# Shaping a nanobody against a cyanobacterial lipoprotein

The target was a lipoprotein from Cyanophyceae, possibly a single domain of it. Its binding site was largely helical, with acidic side chains set among small alanine, glycine and serine residues.

Target sequence: MKLTLKALWSLPLLLAACGGGTPSVADAEAALCGAIDDFGSSLAAYGQLTADSTVDELQTAREDVVSSYEAMKTAANTVQDARIVGVETAYADLQRTVDGISGRDTLGEAATQVSESLATVQTAREQLYSDLSCP

Starting nanobody (VHH): DVQLQESGGGLVQAGGSLRLSCAASGSLSSFFSVGWWRQAPGKEREFVARINKYGKIKLADSVKGRFTISIDSAENTLALQMNRLKPEDTAVYYCFATSKTVYWGQGTQVTVSS

The two are predicted to dock like this:
Amino acid sequence: MKLTLKALWSLPLLLAACGGGTPSVADAEAALCGAIDDFGSSLAAYGQLTADSTVDELQTAREDVVSSYEAMKTAANTVQDARIVGVETAYADLQRTVDGISGRDTLGEAATQVSESLATVQTAREQLYSDLSCP
Amino acid sequence: DVQLQESGGGLVQAGGSLRLSCAASGSLSSFFSVGWWRQAPGKEREFVARINKYGKIKLADSVKGRFTISIDSAENTLALQMNRLKPEDTAVYYCFATSKTVYWGQGTQVTVSS
């Protein structure tokens, strides 16, 4: 059963909860959209690395991609949104590509090896953002 | 753990200005993005503005040209400058920050009278 999170659940009963410690469904959806956008920004920053970039810049960009991906996964799990699976599949391929980078590679060679997988992740992310009607 | 506290809300006449602030218990630079959402009575919470660690800013269409988001690194505060306020800007404004999870403040009331 495909549910639009916003279309199916406008229960007044959720408004009657204390509202203290549990975010509403709308709040969780908002967090997911923000996390998807953050993930996209980290992927773009990684894709802007060049042969002149340092190893430290590469490591920082990789750490940002990993942390923003995990935040997006956490947000998607909170709303139980299975549409993230396309992004997860593309990300696993990116991780495999990155794990195969030789220690002999220059930064430019490393960026070239991952560029296709990176583009695939961005495409999947953009589809998810659109499918959720993120602002 | 992480605490976010909004301030600067209040009552203002239409056309006026307010500046909201959000202080964090930890460094704001440790978050991937920080921003503001608002909730008007009887409505769903809506996005207002966000700034991320790369300096990229996103504003809701309804506030573009009127609201400005910024980080004051020296004071470790997130700010929302709200100009040319309208009655439809009346809402509780929430600070938020993201890292491995999302943190929300408790909100500050902004009331714009006609």

All structures and binding effects described here were computed, not measured, and may be mistaken. Numbering is sequential along each chain and follows no antibody scheme.

## The CDR loops and the central aspartates

Consider first F32Y, K58G and V102I, which together were predicted to hurt binding severely. In the starting design, F32 of CDR1 lay against target D38, S42, D64 and S68. K58 of CDR2 hydrogen-bonded to target Y129 and the backbone of P135, and V102 of CDR3 touched target A31. The variant could not be placed reliably on the target, so no single substitution could be blamed.

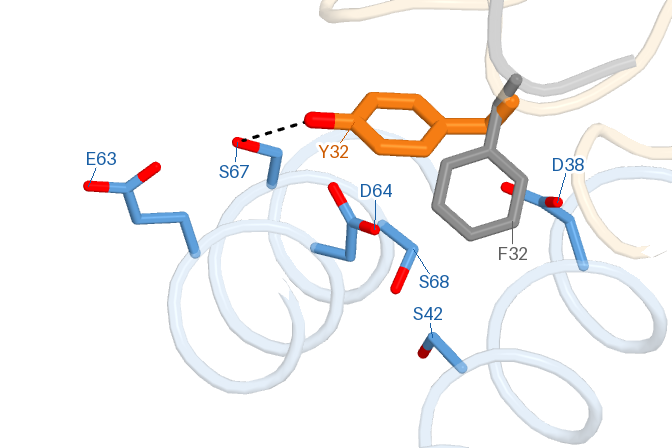
F32Y near target D38, S42, D64 and S68, with the old side chain gray, the new one orange and target residues blue. These views use one predicted model apiece and draw its polar contacts as dashes; the text follows the consensus of the predictions, so the two can differ.

The starting binder was next altered by Y54R and K56R, and its predicted grip loosened greatly. Y54 of CDR2 had covered target S41, S42 and A45 while hydrogen-bonding to D64, whereas binder K56 only grazed S41. Arginine might seem suited to an acidic surface, but no dependable complex emerged.

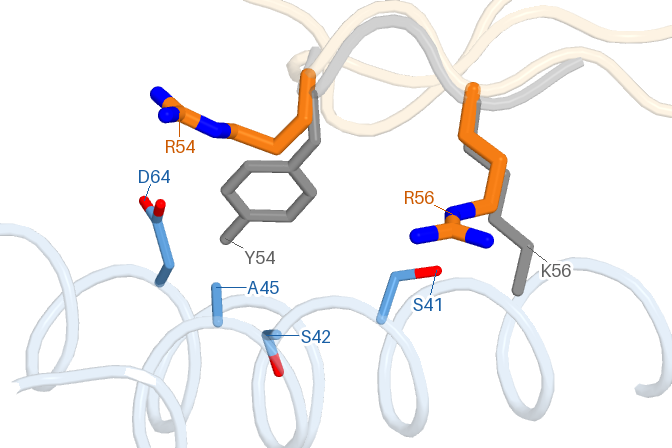
Y54R and K56R laid onto the earlier pose, beside target S41, S42, A45 and D64.

The verdict on K58R, T98S and S99N was improved predicted binding. R58 exchanged the lysine's hydrogen bonds for a salt bridge to target D37 and packing against Y129, a double role that suits arginine's flat, charged end. S98 lost the threonine's hydrogen bond to target D38, and N99 remained peripheral. R58 was the plausible source of the gain, although it was not tested alone and other contacts also changed. This variant became the best design so far.

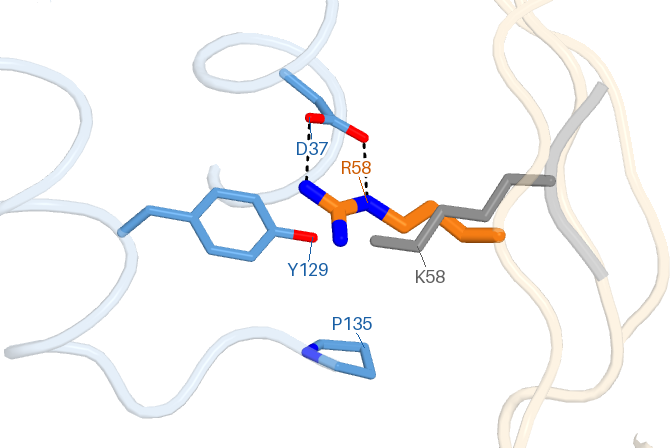
K58R with target D37, Y129 and P135.

Added to that design, R50I, R58H and F96Y were predicted to strongly disfavor complex formation. Both arginines had formed salt bridges with target D37 and contacted Y129, while binder F96 had no persistent partner. Removing positive charge around D37 may explain why the variant found no convincing position.

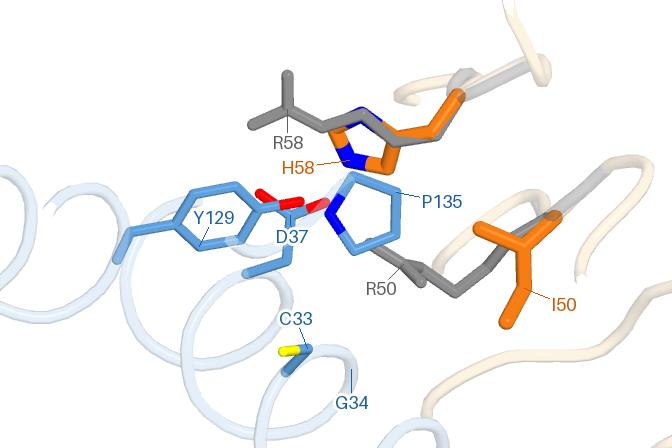
R58H and R50I superimposed on the earlier pose, near target G34, D37 and Y129.

## CDR1, CDR2 and the surface around target D64

Now take K53H, Y54R and R58L, which badly hurt modelled binding. They removed the salt bridges from binder K53 to target D64 and from binder R58 to target D37, along with the Y54 ring. With both ends of the CDR2 contact surface changed, the binding geometry became uncertain.

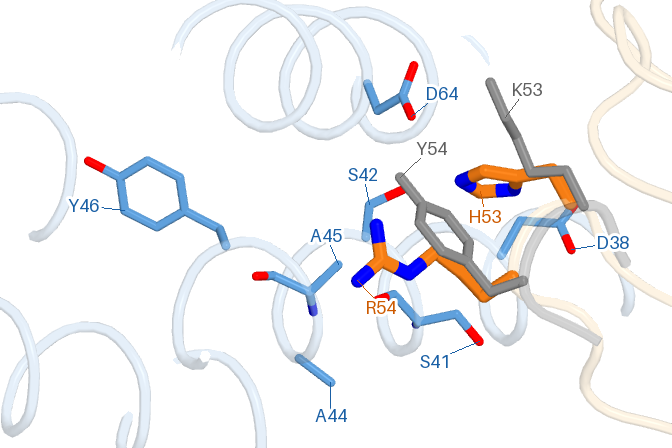
Y54R and K53H laid onto the earlier pose, with target S41, S42, A45 and D64.

When the binder was altered by F32I, N52Y and N99D, its computed grip became far weaker. F32 had rested on target D38, D64, S67 and S68, and binder N52 had hydrogen-bonded to target D38 and S41. Tyrosine may have crowded that polar spot, and aspartate added negative charge facing an acidic target, but there was no trustworthy structure to check either idea.

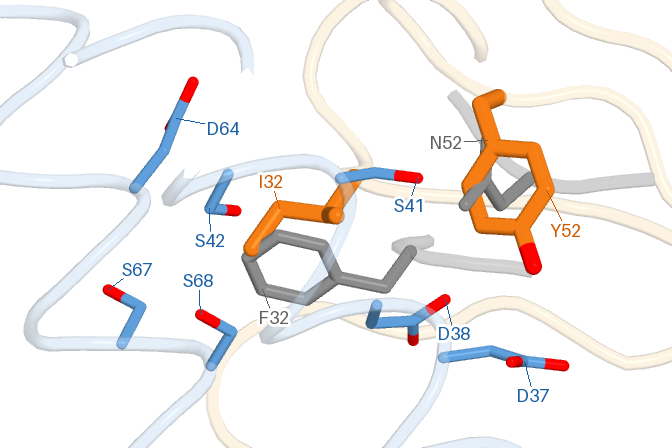
F32I and N52Y among target D38, S41, D64 and S68.

The verdict on Y54K alone was reduced predicted binding. Lysine formed a salt bridge with target D64 and still touched S41, but gave up S42 and A45. The nanobody shifted, drawing its F32 away from target D64, S67 and S68. A complementary charge apparently could not replace the broad face of the ring.

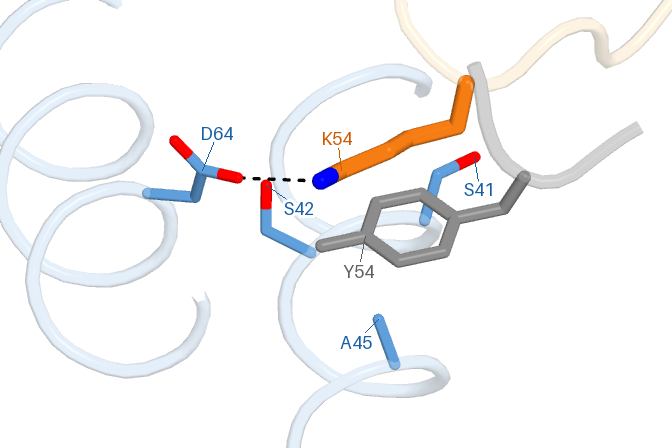
Y54K beside target S41, S42, A45 and D64.

## Along the helix from target A31 to A45

S98Q was predicted to favor complex formation. Serine had made no lasting contact, whereas the longer glutamine reached target A31 and G34 and hydrogen-bonded to the A31 backbone. Small residues leave a helix backbone accessible, which probably suited the amide. Q98 joined R58 and N99 in the best design so far.

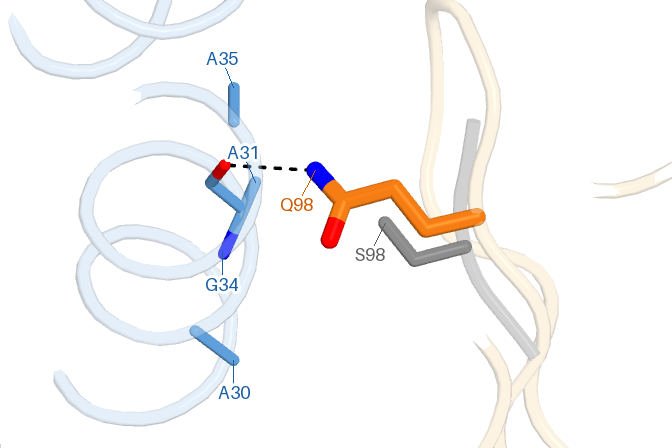
S98Q with target A30, A31, G34 and A35.

Turn next to R58N, which hurt predicted binding. Arginine had paired with target D37 and both packed against and hydrogen-bonded to Y129, but asparagine merely brushed D37. This isolated substitution suggested that reach and positive charge mattered at position 58.

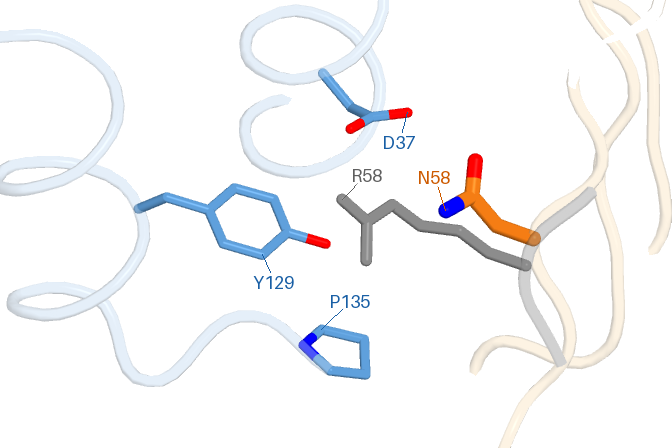
R58N near target D37, Y129 and P135.

The binder was then altered by Y54I, and its modelled hold loosened sharply. Isoleucine is hydrophobic, but it has neither the flat ring that lay over target S41, S42 and A45 nor a hydroxyl for D64. No reliable complex was obtained, implying that hydrophobicity alone was insufficient here.

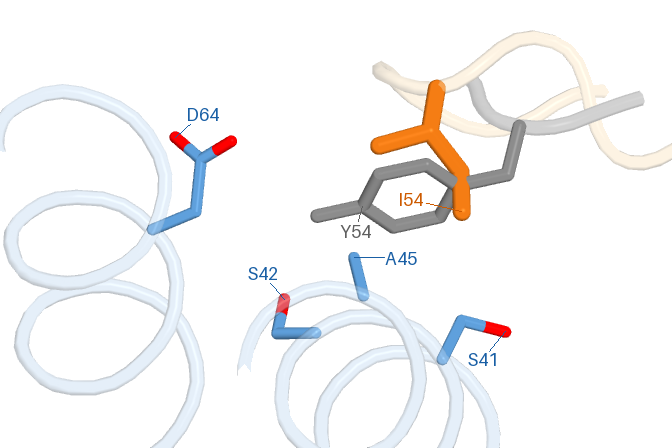
Y54I with target S41, S42, A45 and D64.

For F32L with Y54R, the computed verdict was greatly reduced binding. Both original rings had leaned on target D64, with F32 extending to target D38 and S68. Without them the nanobody had no well-defined placement, consistent with the earlier losses at position 54.

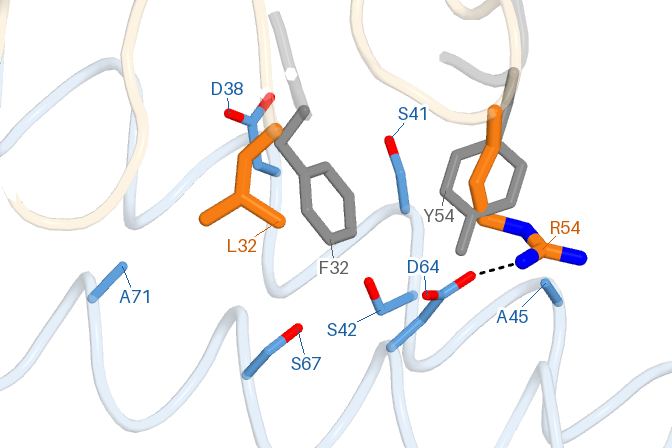
Y54R and F32L near target D38, S41, A45 and D64.

## CDR3 and the alanine-rich patch

K100N with V102W favored complex formation in the prediction. Valine had reached only target A31, while tryptophan spread across A28, A31, A75 and T78. Nearby, binder F96 gained contact with target A31, and binder Q98 with target A35. Position 100 stayed marginal, so the likelier explanation was the large indole covering a surface of methyl groups, although the substitutions were never separated. Both were carried into the best design so far.

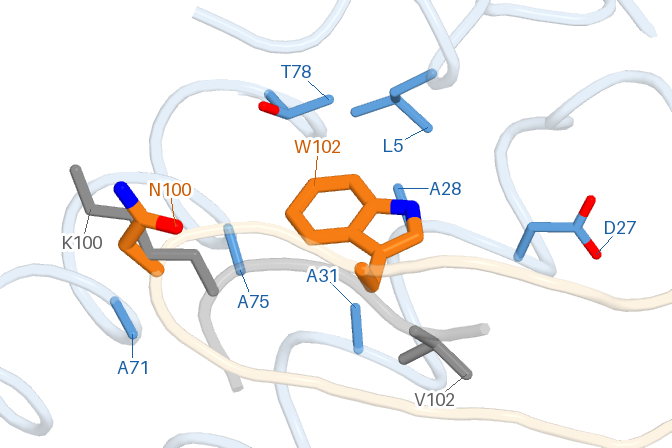
V102W and K100N with target A28, A31, A71, A75 and T78.

Consider then F96Y and N99K, which hurt computed binding. Y96 still met target A31, and K99, like the asparagine, only skimmed target A71, so their own contacts did not explain the decline. The cost may have been indirect: binder Q98 lost its hold on target A31, and binder R50 its hydrogen bond to the target G34 backbone.

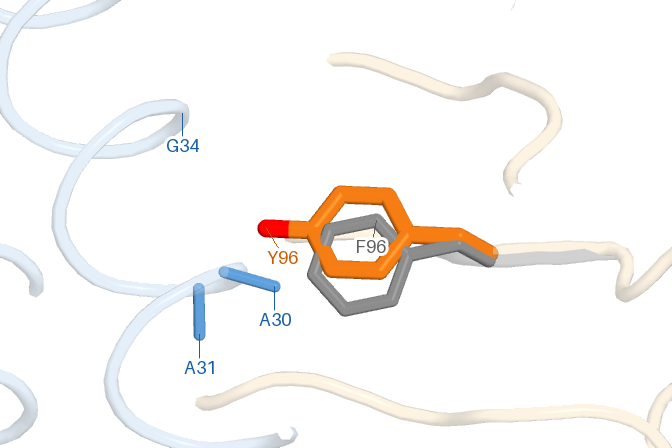
F96Y beside target A30, A31 and G34.

## The aromatic residues of CDR1 and CDR2

Altering the binder by F32L and Y54H greatly loosened its predicted grip. L32 touched target S67 and S68 but left D38 and D64. H54 hydrogen-bonded to target S42 but no longer reached A45 or D64. The nanobody moved and, despite some new contacts, lost the links from its S33 to target D38 and its R45 to target D27. In this pairing, a smaller ring seemed a poor stand-in for tyrosine.

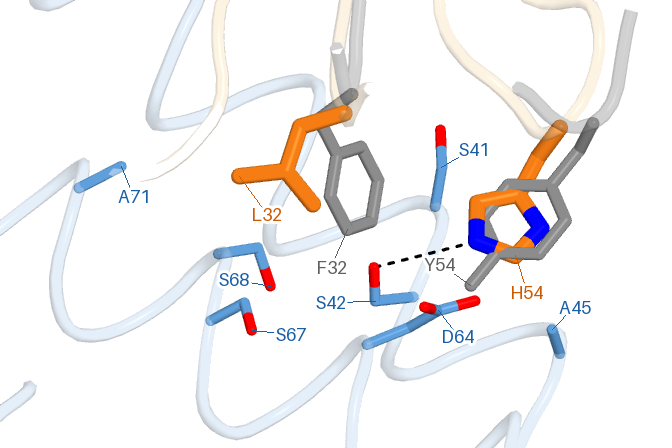
Y54H and F32L with target S41, S42, D64, S67 and S68.

The verdict on F31M, Y54L and N100A was much weaker predicted binding. Positions 31 and 100 made little or no contact before or after. Of the tyrosine's partners, L54 retained only target S41, and the binder shifted. Loss of Y54 was again the probable cause, though it was not isolated here.

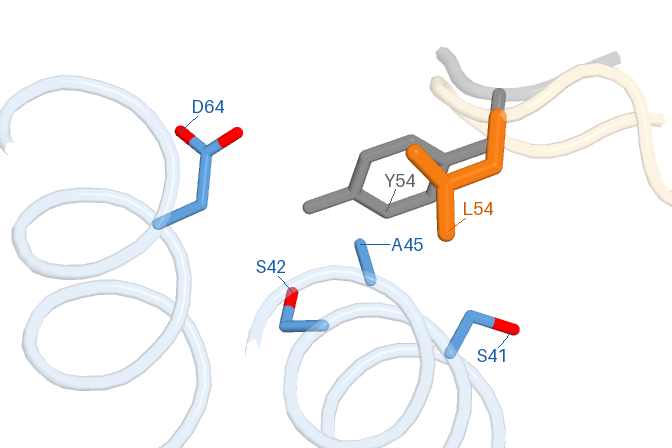
Y54L near target S41, S42, A45 and D64.

## The whole interface

The best design overall carried K58R, T98Q, S99N, K100N and V102W relative to the start. It was predicted to bind far better, with a confidently modelled interface.

Final sequence: DVQLQESGGGLVQAGGSLRLSCAASGSLSSFFSVGWWRQAPGKEREFVARINKYGKIRLADSVKGRFTISIDSAENTLALQMNRLKPEDTAVYYCFAQNNTWYWGQGTQVTVSS

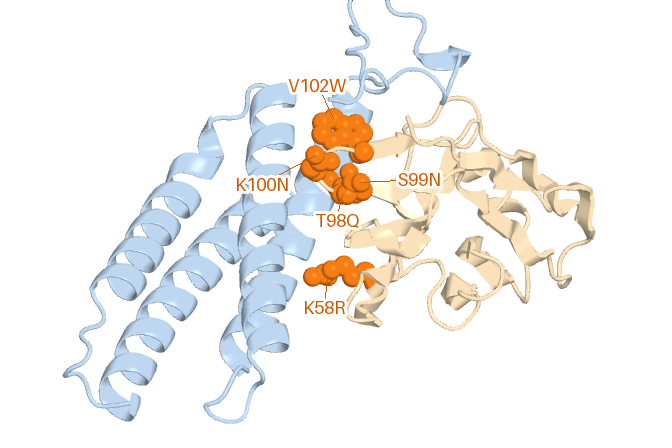
The final complex, with the target pale blue, the binder pale orange and side chains that differ from the start as orange spheres.

The predictions favored long, positive side chains facing the target's aspartates: binder R50, K56 and R58 at D37, K53 at D64, and framework R45 at D27. They also favored broad rings over small target residues. Binder Y54 was the clearest case, covering target S41, S42 and A45 while hydrogen-bonding to D64. Binder F32 beside it and W102 on the alanine-rich patch fitted the same pattern, although neither position was changed alone. At binder position 98, a glutamine long enough to reach the helix backbone was preferred to serine.

The predictions argued against replacing Y54, even with a positive residue, against short or uncharged side chains opposite target D37, and against CDR3 changes that disturbed the backbone hydrogen bonds made by binder R50 and Q98.